The target was a stress-response A/B barrel domain-containing protein.

Target sequence: MIRHTVLFKFKPDFPAADRAAWIQGLNRMEGNIPGLLSLTHGPDVLRQDRSFDYAIVADFNAVEDIDVYNFHPLHEPLKKYSFPNSEQIVAVDFTL

Starting binder sequence: SEALIRMFTRFIEAMIEFAKQLIAKLRESSKKDKEERLREIEALYKKVLAGEMTAEEIEALHDRGSALFNEILAVYKEEMSQ

The predicted pose of the binder on its target:
Amino acid sequence: MIRHTVLFKFKPDFPAADRAAWIQGLNRMEGNIPGLLSLTHGPDVLRQDRSFDYAIVADFNAVEDIDVYNFHPLHEPLKKYSFPNSEQIVAVDFTL
Amino acid sequence: SEALIRMFTRFIEAMIEFAKQLIAKLRESSKKDKEERLREIEALYKKVLAGEMTAEEIEALHDRGSALFNEILAVYKEEMSQ
């Protein structure tokens, strides 16, 4: 089992309606992508200098299921929202 | 909302594009059914682009396309395991 963890630091000008749509897109992935066991996401609550703004945590059966997720049509178009509107995106993928 | 409708429209477009790529890799005996069902989705997607569908109809088309894509993906994975 692989845990996929992604942290986002958003640009200040990320349009609120686009961010809300992006979040709803995340919600529609759970239960709808083969090999995706669970998907949890949410905003940071501490807001410290070292804090990022938003996290996605997804669990997969195996590492090859992450490739399916990355190009899946429920996931791939979300990058058009997150990539241009993020100052920084970092990730770690680790074995459970 | 308008942002949500735009996102569903992008999802449908991506589903059609990626489904065509996967179908091309299937065994010939598996292609015909998937191609026919994808053409139905594609015809409705053209109506979305023409502004001829409500938000509810666009969301339903998105759900229908997602289900078809996952069926195609399941067939692809099964064929690759043999």

All structures and effects on binding described here were predicted by computation, and none was measured in a laboratory.

## Mutant 1: Asp63Ala

Asp63, on helix 3 of the starting binder, formed a salt bridge with target Arg28. Replacing it with alanine was predicted to weaken binding greatly, and the starting design remained the parent. The mutant could not be placed reliably on the target, which suggested that this charge pair helped to anchor the helix.

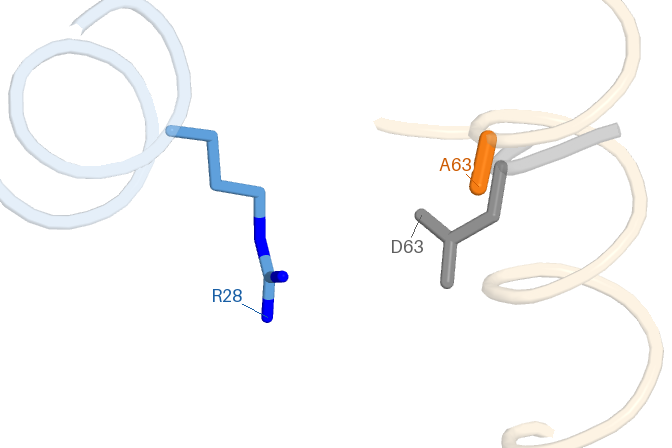
Asp63Ala beside target Arg28, with the old side chain in gray, the new one in orange and the target residue in blue. Dashes in these pictures mark polar contacts in a single prediction; the text follows the consensus of the predictions, so the two can differ.

## Mutant 2: Arg10Glu

Arg10Glu reversed the charge of a helix 1 residue that lay close to target Lys80. The mutation was predicted to strengthen binding and was carried forward. Glu10 hydrogen-bonded to target Tyr81, and binder Leu4 gained contact with target Ala21. Both the new bond and relief of the repulsion between positive side chains probably contributed.

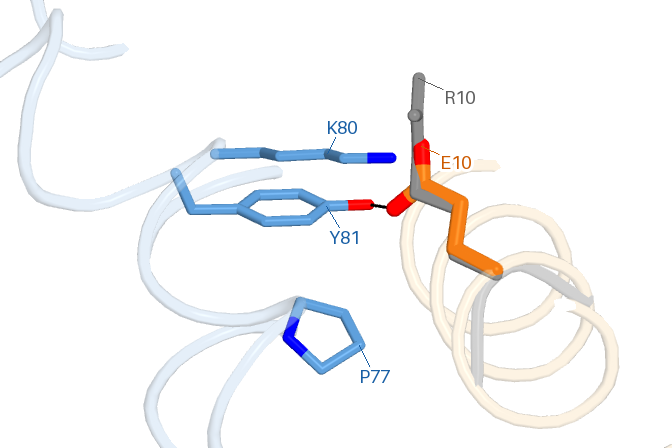
Arg10Glu with target Pro77, Lys80 and Tyr81.

## Mutant 3: Phe69Thr

On helix 3, Phe69 rested against target His72 and Pro73. Threonine in its place left predicted binding about the same and was not adopted. Thr69 kept only the Pro73 contact, while target Leu74 lost binder Ser66 as a partner and gained binder Met15. The aromatic ring appeared dispensable in this parent.

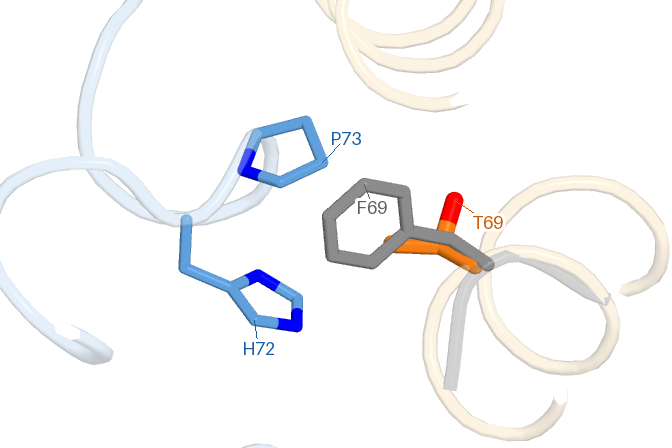
Phe69Thr with target His72 and Pro73.

## Mutant 4: Ser66Val

Ser66, a small polar residue on helix 3 lying against target Leu74, was changed to valine. This mutant was predicted to bind more strongly and became the parent. Val66 still met Leu74, and its nonpolar side chain was probably a better match for leucine than a hydroxyl had been. Elsewhere, binder Phe18 gained contact with target His72, while binder Leu4 and Glu59 lost their packing against target Ala21 and Arg28, respectively.

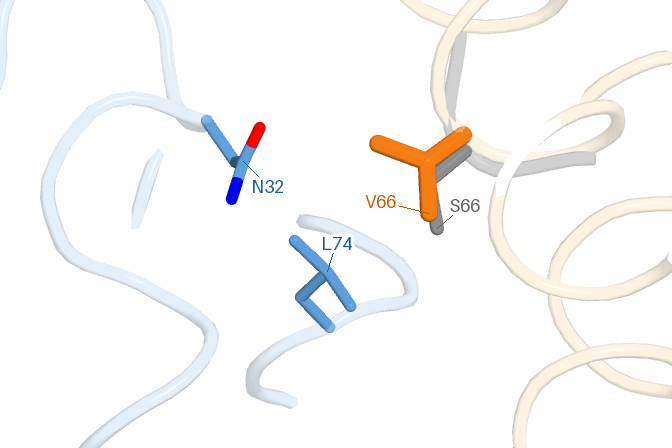
Ser66Val with target Asn32 and Leu74.

## Mutant 5: Phe11Pro

Phe11 projected from helix 1 onto target Gly25, Leu74, Pro77 and Leu78. Substituting proline made little difference to predicted binding, so the parent was retained. Pro11 only grazed target Pro73, Leu74 and Pro77, but binder Arg6 gained a hydrogen bond to target Tyr81 and binder Glu10 reached target Pro77. These additions may have offset the lost ring and the strain that proline usually brings to a helix.

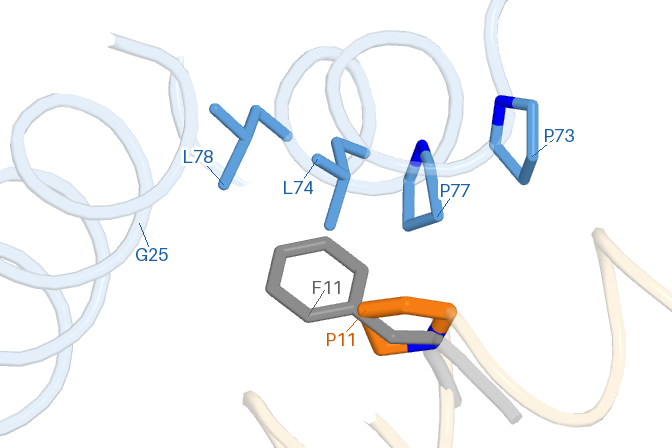
Phe11Pro with target Gly25, Pro73, Leu74, Pro77 and Leu78.

## Mutant 6: Asn70Leu

Asn70 on helix 3 hydrogen-bonded to the target's His72 and Asn32 backbone, and also touched its Pro34. Mutation to leucine was predicted to weaken binding severely and was discarded. No dependable binding arrangement emerged. Leucine is close to asparagine in size, but its side chain cannot form hydrogen bonds, so loss of the amide was the likely cause.

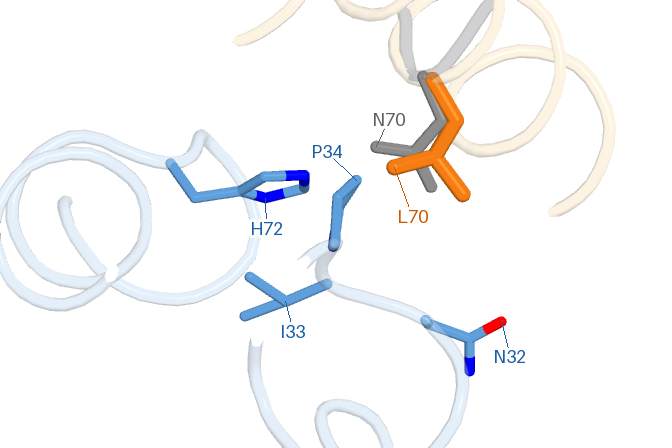
Asn70Leu, laid onto the parent's pose, with target Asn32, Ile33, Pro34 and His72.

## Mutant 7: Phe11Ser

Phe11Ser removed the binder ring that covered target Gly25, Leu74, Pro77 and Leu78. Predicted binding was essentially unchanged, and the parent stayed. Ser11 hydrogen-bonded to the backbone of target Pro73, and binder Arg6 to target Tyr81. These polar contacts may have balanced the lost packing, which extended to binder Ala3, Ala14 and Phe18 against target Ala17, Pro77 and His72, respectively.

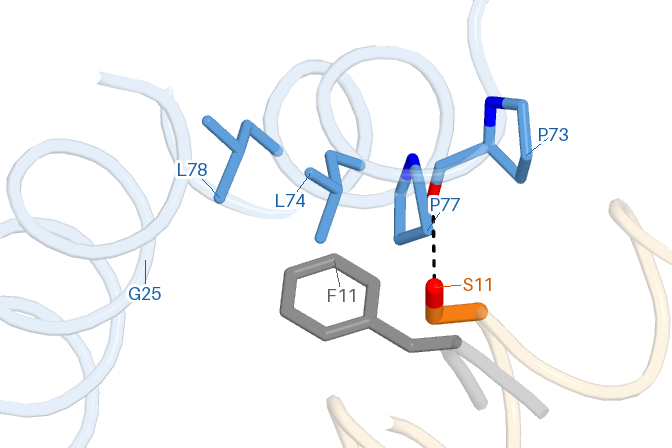
Phe11Ser with target Gly25, Pro73, Leu74, Pro77 and Leu78.

## Mutant 8: Phe11Asp

Binder Phe11, on the same largely nonpolar patch, was next replaced by aspartate. This was predicted to weaken binding and was not kept. Asp11 touched only target Pro77, and binder Phe18 lost target His72. Since proline and serine had been tolerated, the penalty probably came from placing a negative charge there without a partner, rather than from smaller size.

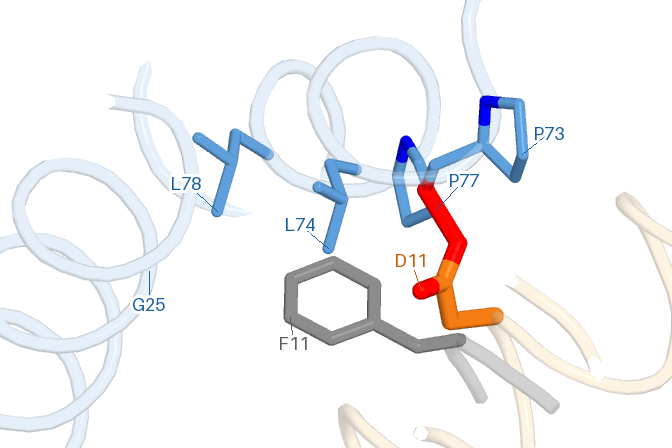
Phe11Asp with target Gly25, Pro73, Leu74, Pro77 and Leu78.

## Mutant 9: Glu59Ile

Glu59 on helix 3 formed a salt bridge with target Arg28. Exchanging it for isoleucine had no appreciable effect on predicted binding, and glutamate was retained. Ile59 made only glancing contact with the arginine. Binder Asp63, which remained available to pair with it, thus seemed the more important acid.

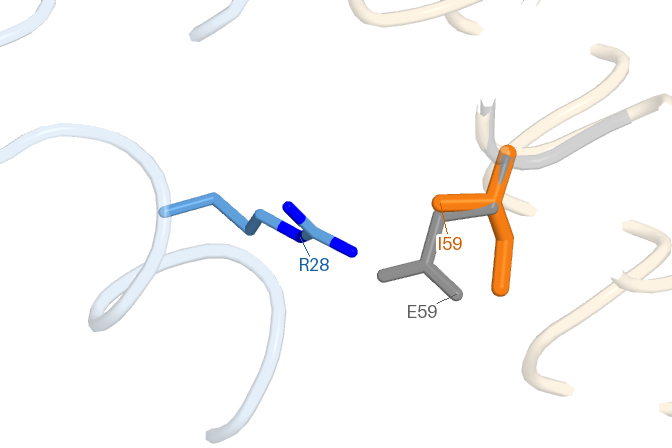
Glu59Ile with target Arg28.

## Mutant 10: Phe11Gln

Glutamine was introduced at binder position 11, where phenylalanine still contacted target Gly25, Leu74, Pro77 and Leu78. The mutation was predicted to strengthen binding greatly, and it joined Arg10Glu and Ser66Val in the parent.

Gln11 hydrogen-bonded to the backbone of target Leu74 while packing against Leu74 and Pro77. Binder Leu4, Glu10 and Val66 also gained packing with target Ala21, Tyr81 and Asn32, respectively. Glutamine's advantage probably lay in combining an uncharged hydrogen-bond donor with enough length to preserve some packing, which no other residue tried there offered.

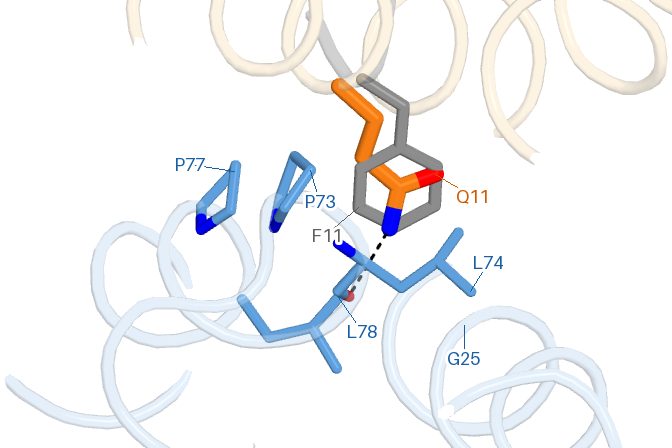
Phe11Gln with target Gly25, Pro73, Leu74, Pro77 and Leu78.

## Mutant 11: Phe18Leu

Farther along helix 1, Phe18 lay against target Phe71, Pro73 and Glu76. A leucine mutant was predicted to bind about as well as the parent and was not adopted. Leu18 retained only Pro73, and binder Ala14 lost target Pro77. The ring's wider reach apparently added little.

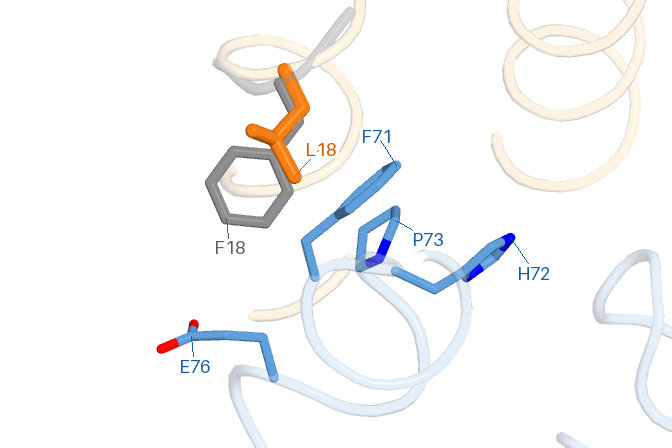
Phe18Leu with target Phe71, His72, Pro73 and Glu76.

## Mutant 12: Phe18Asp

Phe18Asp put a short acid in place of the binder ring that met target Phe71, Pro73 and Glu76. Predicted binding again held level, leaving the parent in place. The new aspartate merely brushed Phe71 and Pro73, and binder Ala14 lost target Pro77. Binder His62 gained packing and a hydrogen bond with target Arg28, which may have compensated, although the leucine result also pointed to a tolerant position.

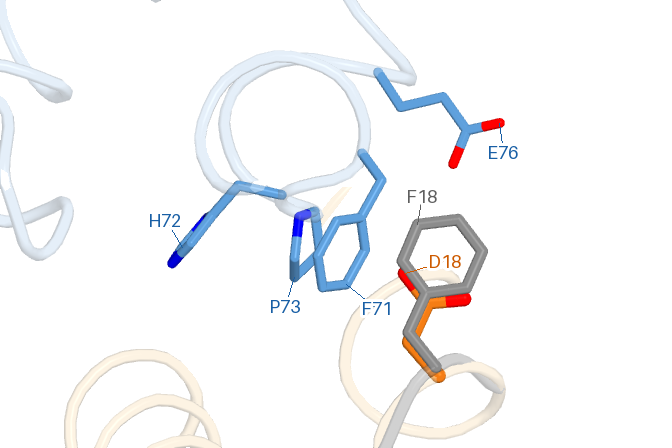
Phe18Asp with target Phe71, His72, Pro73 and Glu76.

## Mutant 13: Phe69Leu

Binder Phe69, in contact with target His72 and Pro73, was changed to leucine. The change was predicted to weaken binding sharply and was rejected. Leu69 kept only Pro73, and binder Glu10, Ala14 and Phe18 lost packing with target Tyr81, Pro77 and Phe71, respectively. Threonine had given up His72 without penalty in an earlier parent, so the disturbance along helix 1 was the more plausible cause.

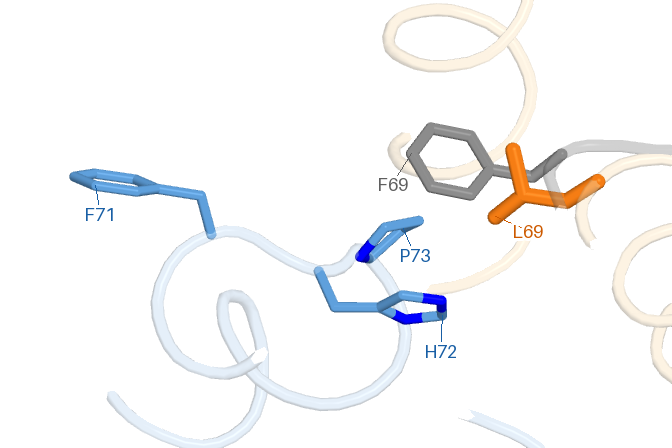
Phe69Leu with target Phe71, His72 and Pro73.

## Mutant 14: Phe69Arg

Arginine then replaced binder Phe69 beside target His72 and Pro73. A large weakening of binding was predicted, and phenylalanine stayed. The modelled complex was too uncertain for contacts to be assigned. A long, positively charged side chain may have been hard to accommodate against this target loop.

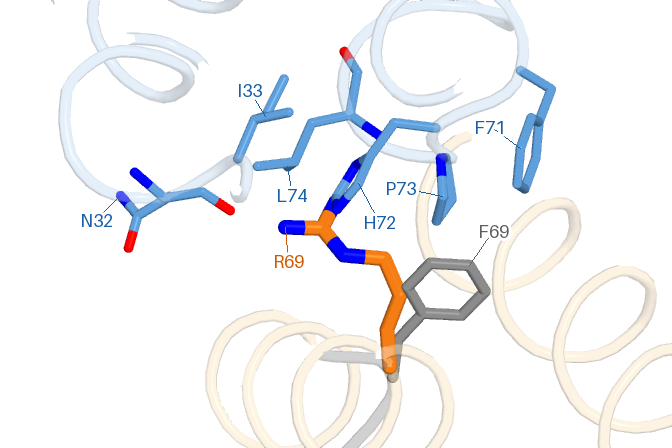
Phe69Arg, laid onto the parent's pose, with target Asn32, Ile33 and Phe71 through Leu74.

## Mutant 15: Ala14Tyr

Ala14 on helix 1 sat against target Pro73 and Pro77. Enlarging it to tyrosine was predicted to weaken binding greatly, so the parent was kept. The mutant had no trustworthy position on the target. Most likely, a space suited to a methyl group could not take an aromatic ring without forcing the proteins apart.

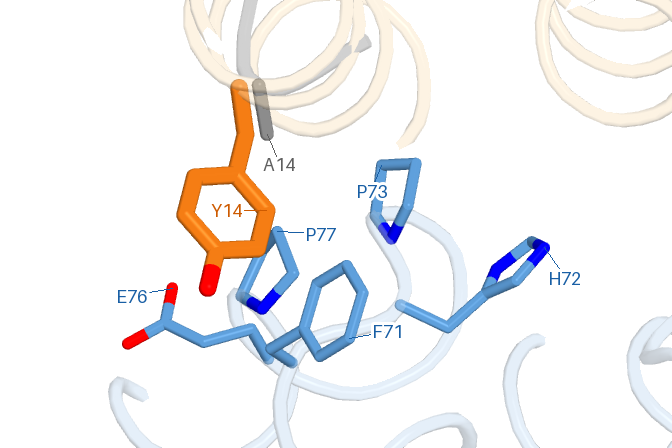
Ala14Tyr, laid onto the parent's pose, with target Phe71, His72, Pro73, Glu76 and Pro77.

## Mutant 16: Phe69Pro

Proline was substituted for binder Phe69, the neighbor of target His72 and Pro73. Binding was predicted to stay much the same, and the parent was unchanged. Pro69 touched target Pro73, while binder Phe18 lost target Glu76 and binder Val66 lost target Asn32. Compact replacements seemed easier to accommodate, but proline, threonine and leucine all kept the same direct contact, which therefore could not explain their differing outcomes.

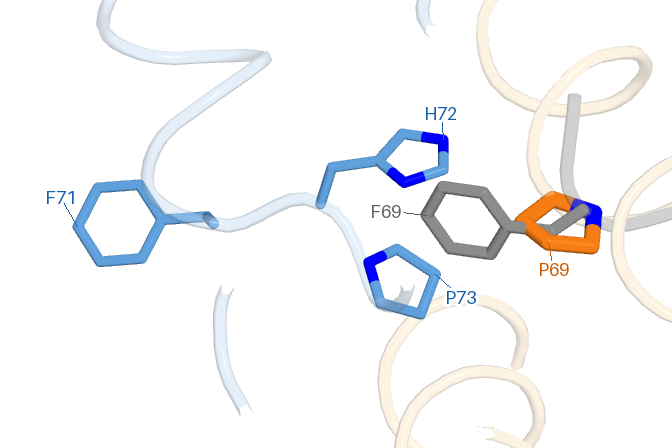
Phe69Pro with target Phe71, His72 and Pro73.

## Mutant 17: Lys77Leu

Lys77, toward the end of helix 3, only skimmed target Pro34, Asp65 and Val68. Mutation to leucine was predicted to be about neutral for binding and was not carried forward. Leu77 made no consistent contact with the target, suggesting a peripheral position that contributed little.

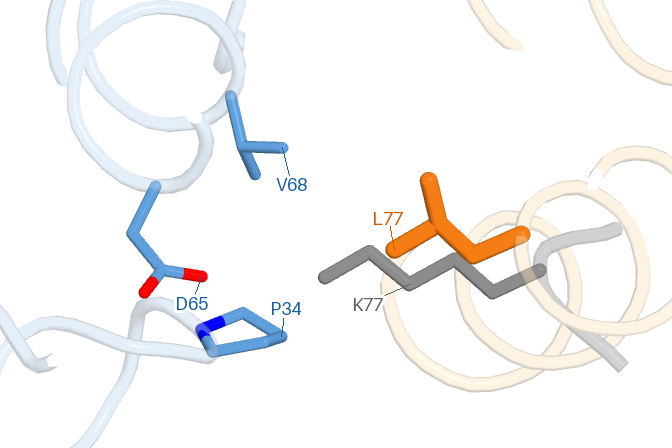
Lys77Leu with target Pro34, Asp65 and Val68.

## Mutant 18: Asn70Gln

Asn70Gln added a methylene group to the binder side chain that touched target Pro34 and hydrogen-bonded to target His72 and the Asn32 backbone. It was predicted to weaken binding severely and was discarded. The binder adopted a different pose, with Gln70 bonded to the backbone of target Phe71 and resting on target Pro73. Together with the leucine mutant, this implied that the site needed both an amide and asparagine's particular reach.

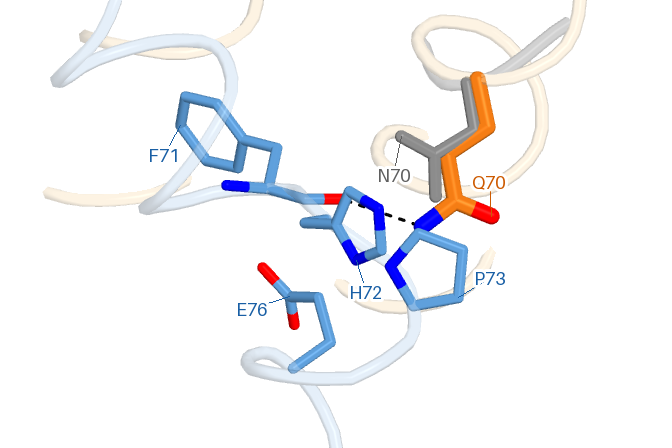
Asn70Gln, with the parent laid onto the new pose, beside target Phe71, His72, Pro73 and Glu76.

## Mutant 19: Leu4Met

Leu4, near the start of helix 1, contacted target Ala21 and Gln24. Methionine left predicted binding much as it was and was not adopted. Met4 met the same residues, so either nonpolar side chain appeared adequate for this part of the target helix.

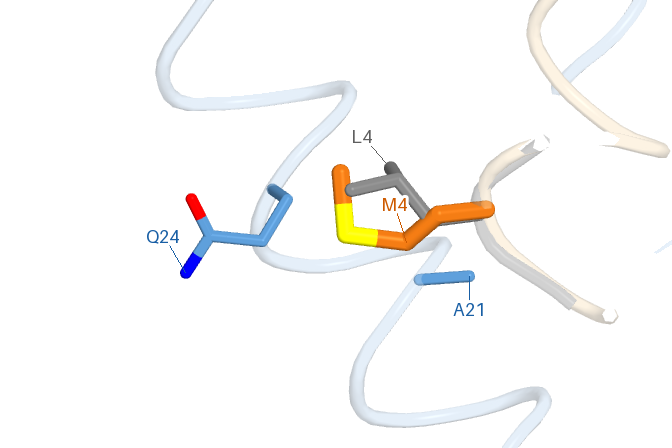
Leu4Met with target Ala21 and Gln24.

## The final design

The best design combined Arg10Glu, Phe11Gln and Ser66Val. Its interface was modelled with confidence, and it was predicted to bind far more strongly than the starting binder.

Final binder sequence: SEALIRMFTEQIEAMIEFAKQLIAKLRESSKKDKEERLREIEALYKKVLAGEMTAEEIEALHDRGVALFNEILAVYKEEMSQ

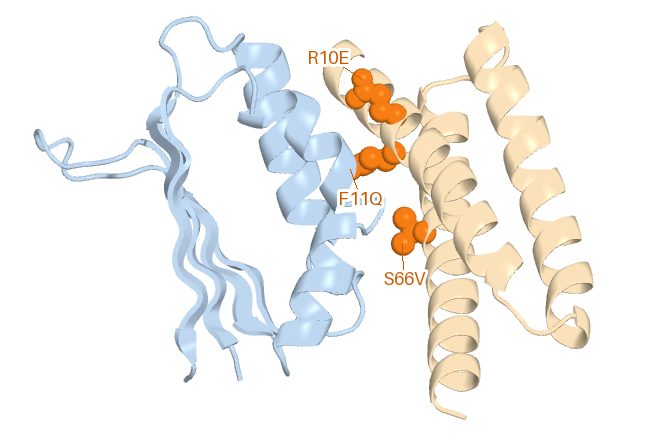
The final complex, with the target in pale blue, the binder in pale orange and the side chains changed by Arg10Glu, Phe11Gln and Ser66Val as orange spheres.

## What the predictions favored

On binder helix 3, the predictions favored an acid at position 63 to pair with target Arg28, asparagine at 70 to bridge target Asn32 and His72, and a small nonpolar residue, valine, at 66 against target Leu74. On helix 1, they favored glutamate at 10 near target Lys80 and Tyr81, glutamine at 11 to reach the backbone of target Leu74, and a small residue at 14 against target Pro73 and Pro77.

Binder positions 4, 18, 59 and 77 tolerated the substitutions tried, and position 69 accepted phenylalanine, threonine or proline. The predictions argued against a positive charge at 10, a negative charge at 11, a bulky ring at 14, loss of the acid at 63, leucine or arginine at 69, and either removing or lengthening the amide side chain at 70.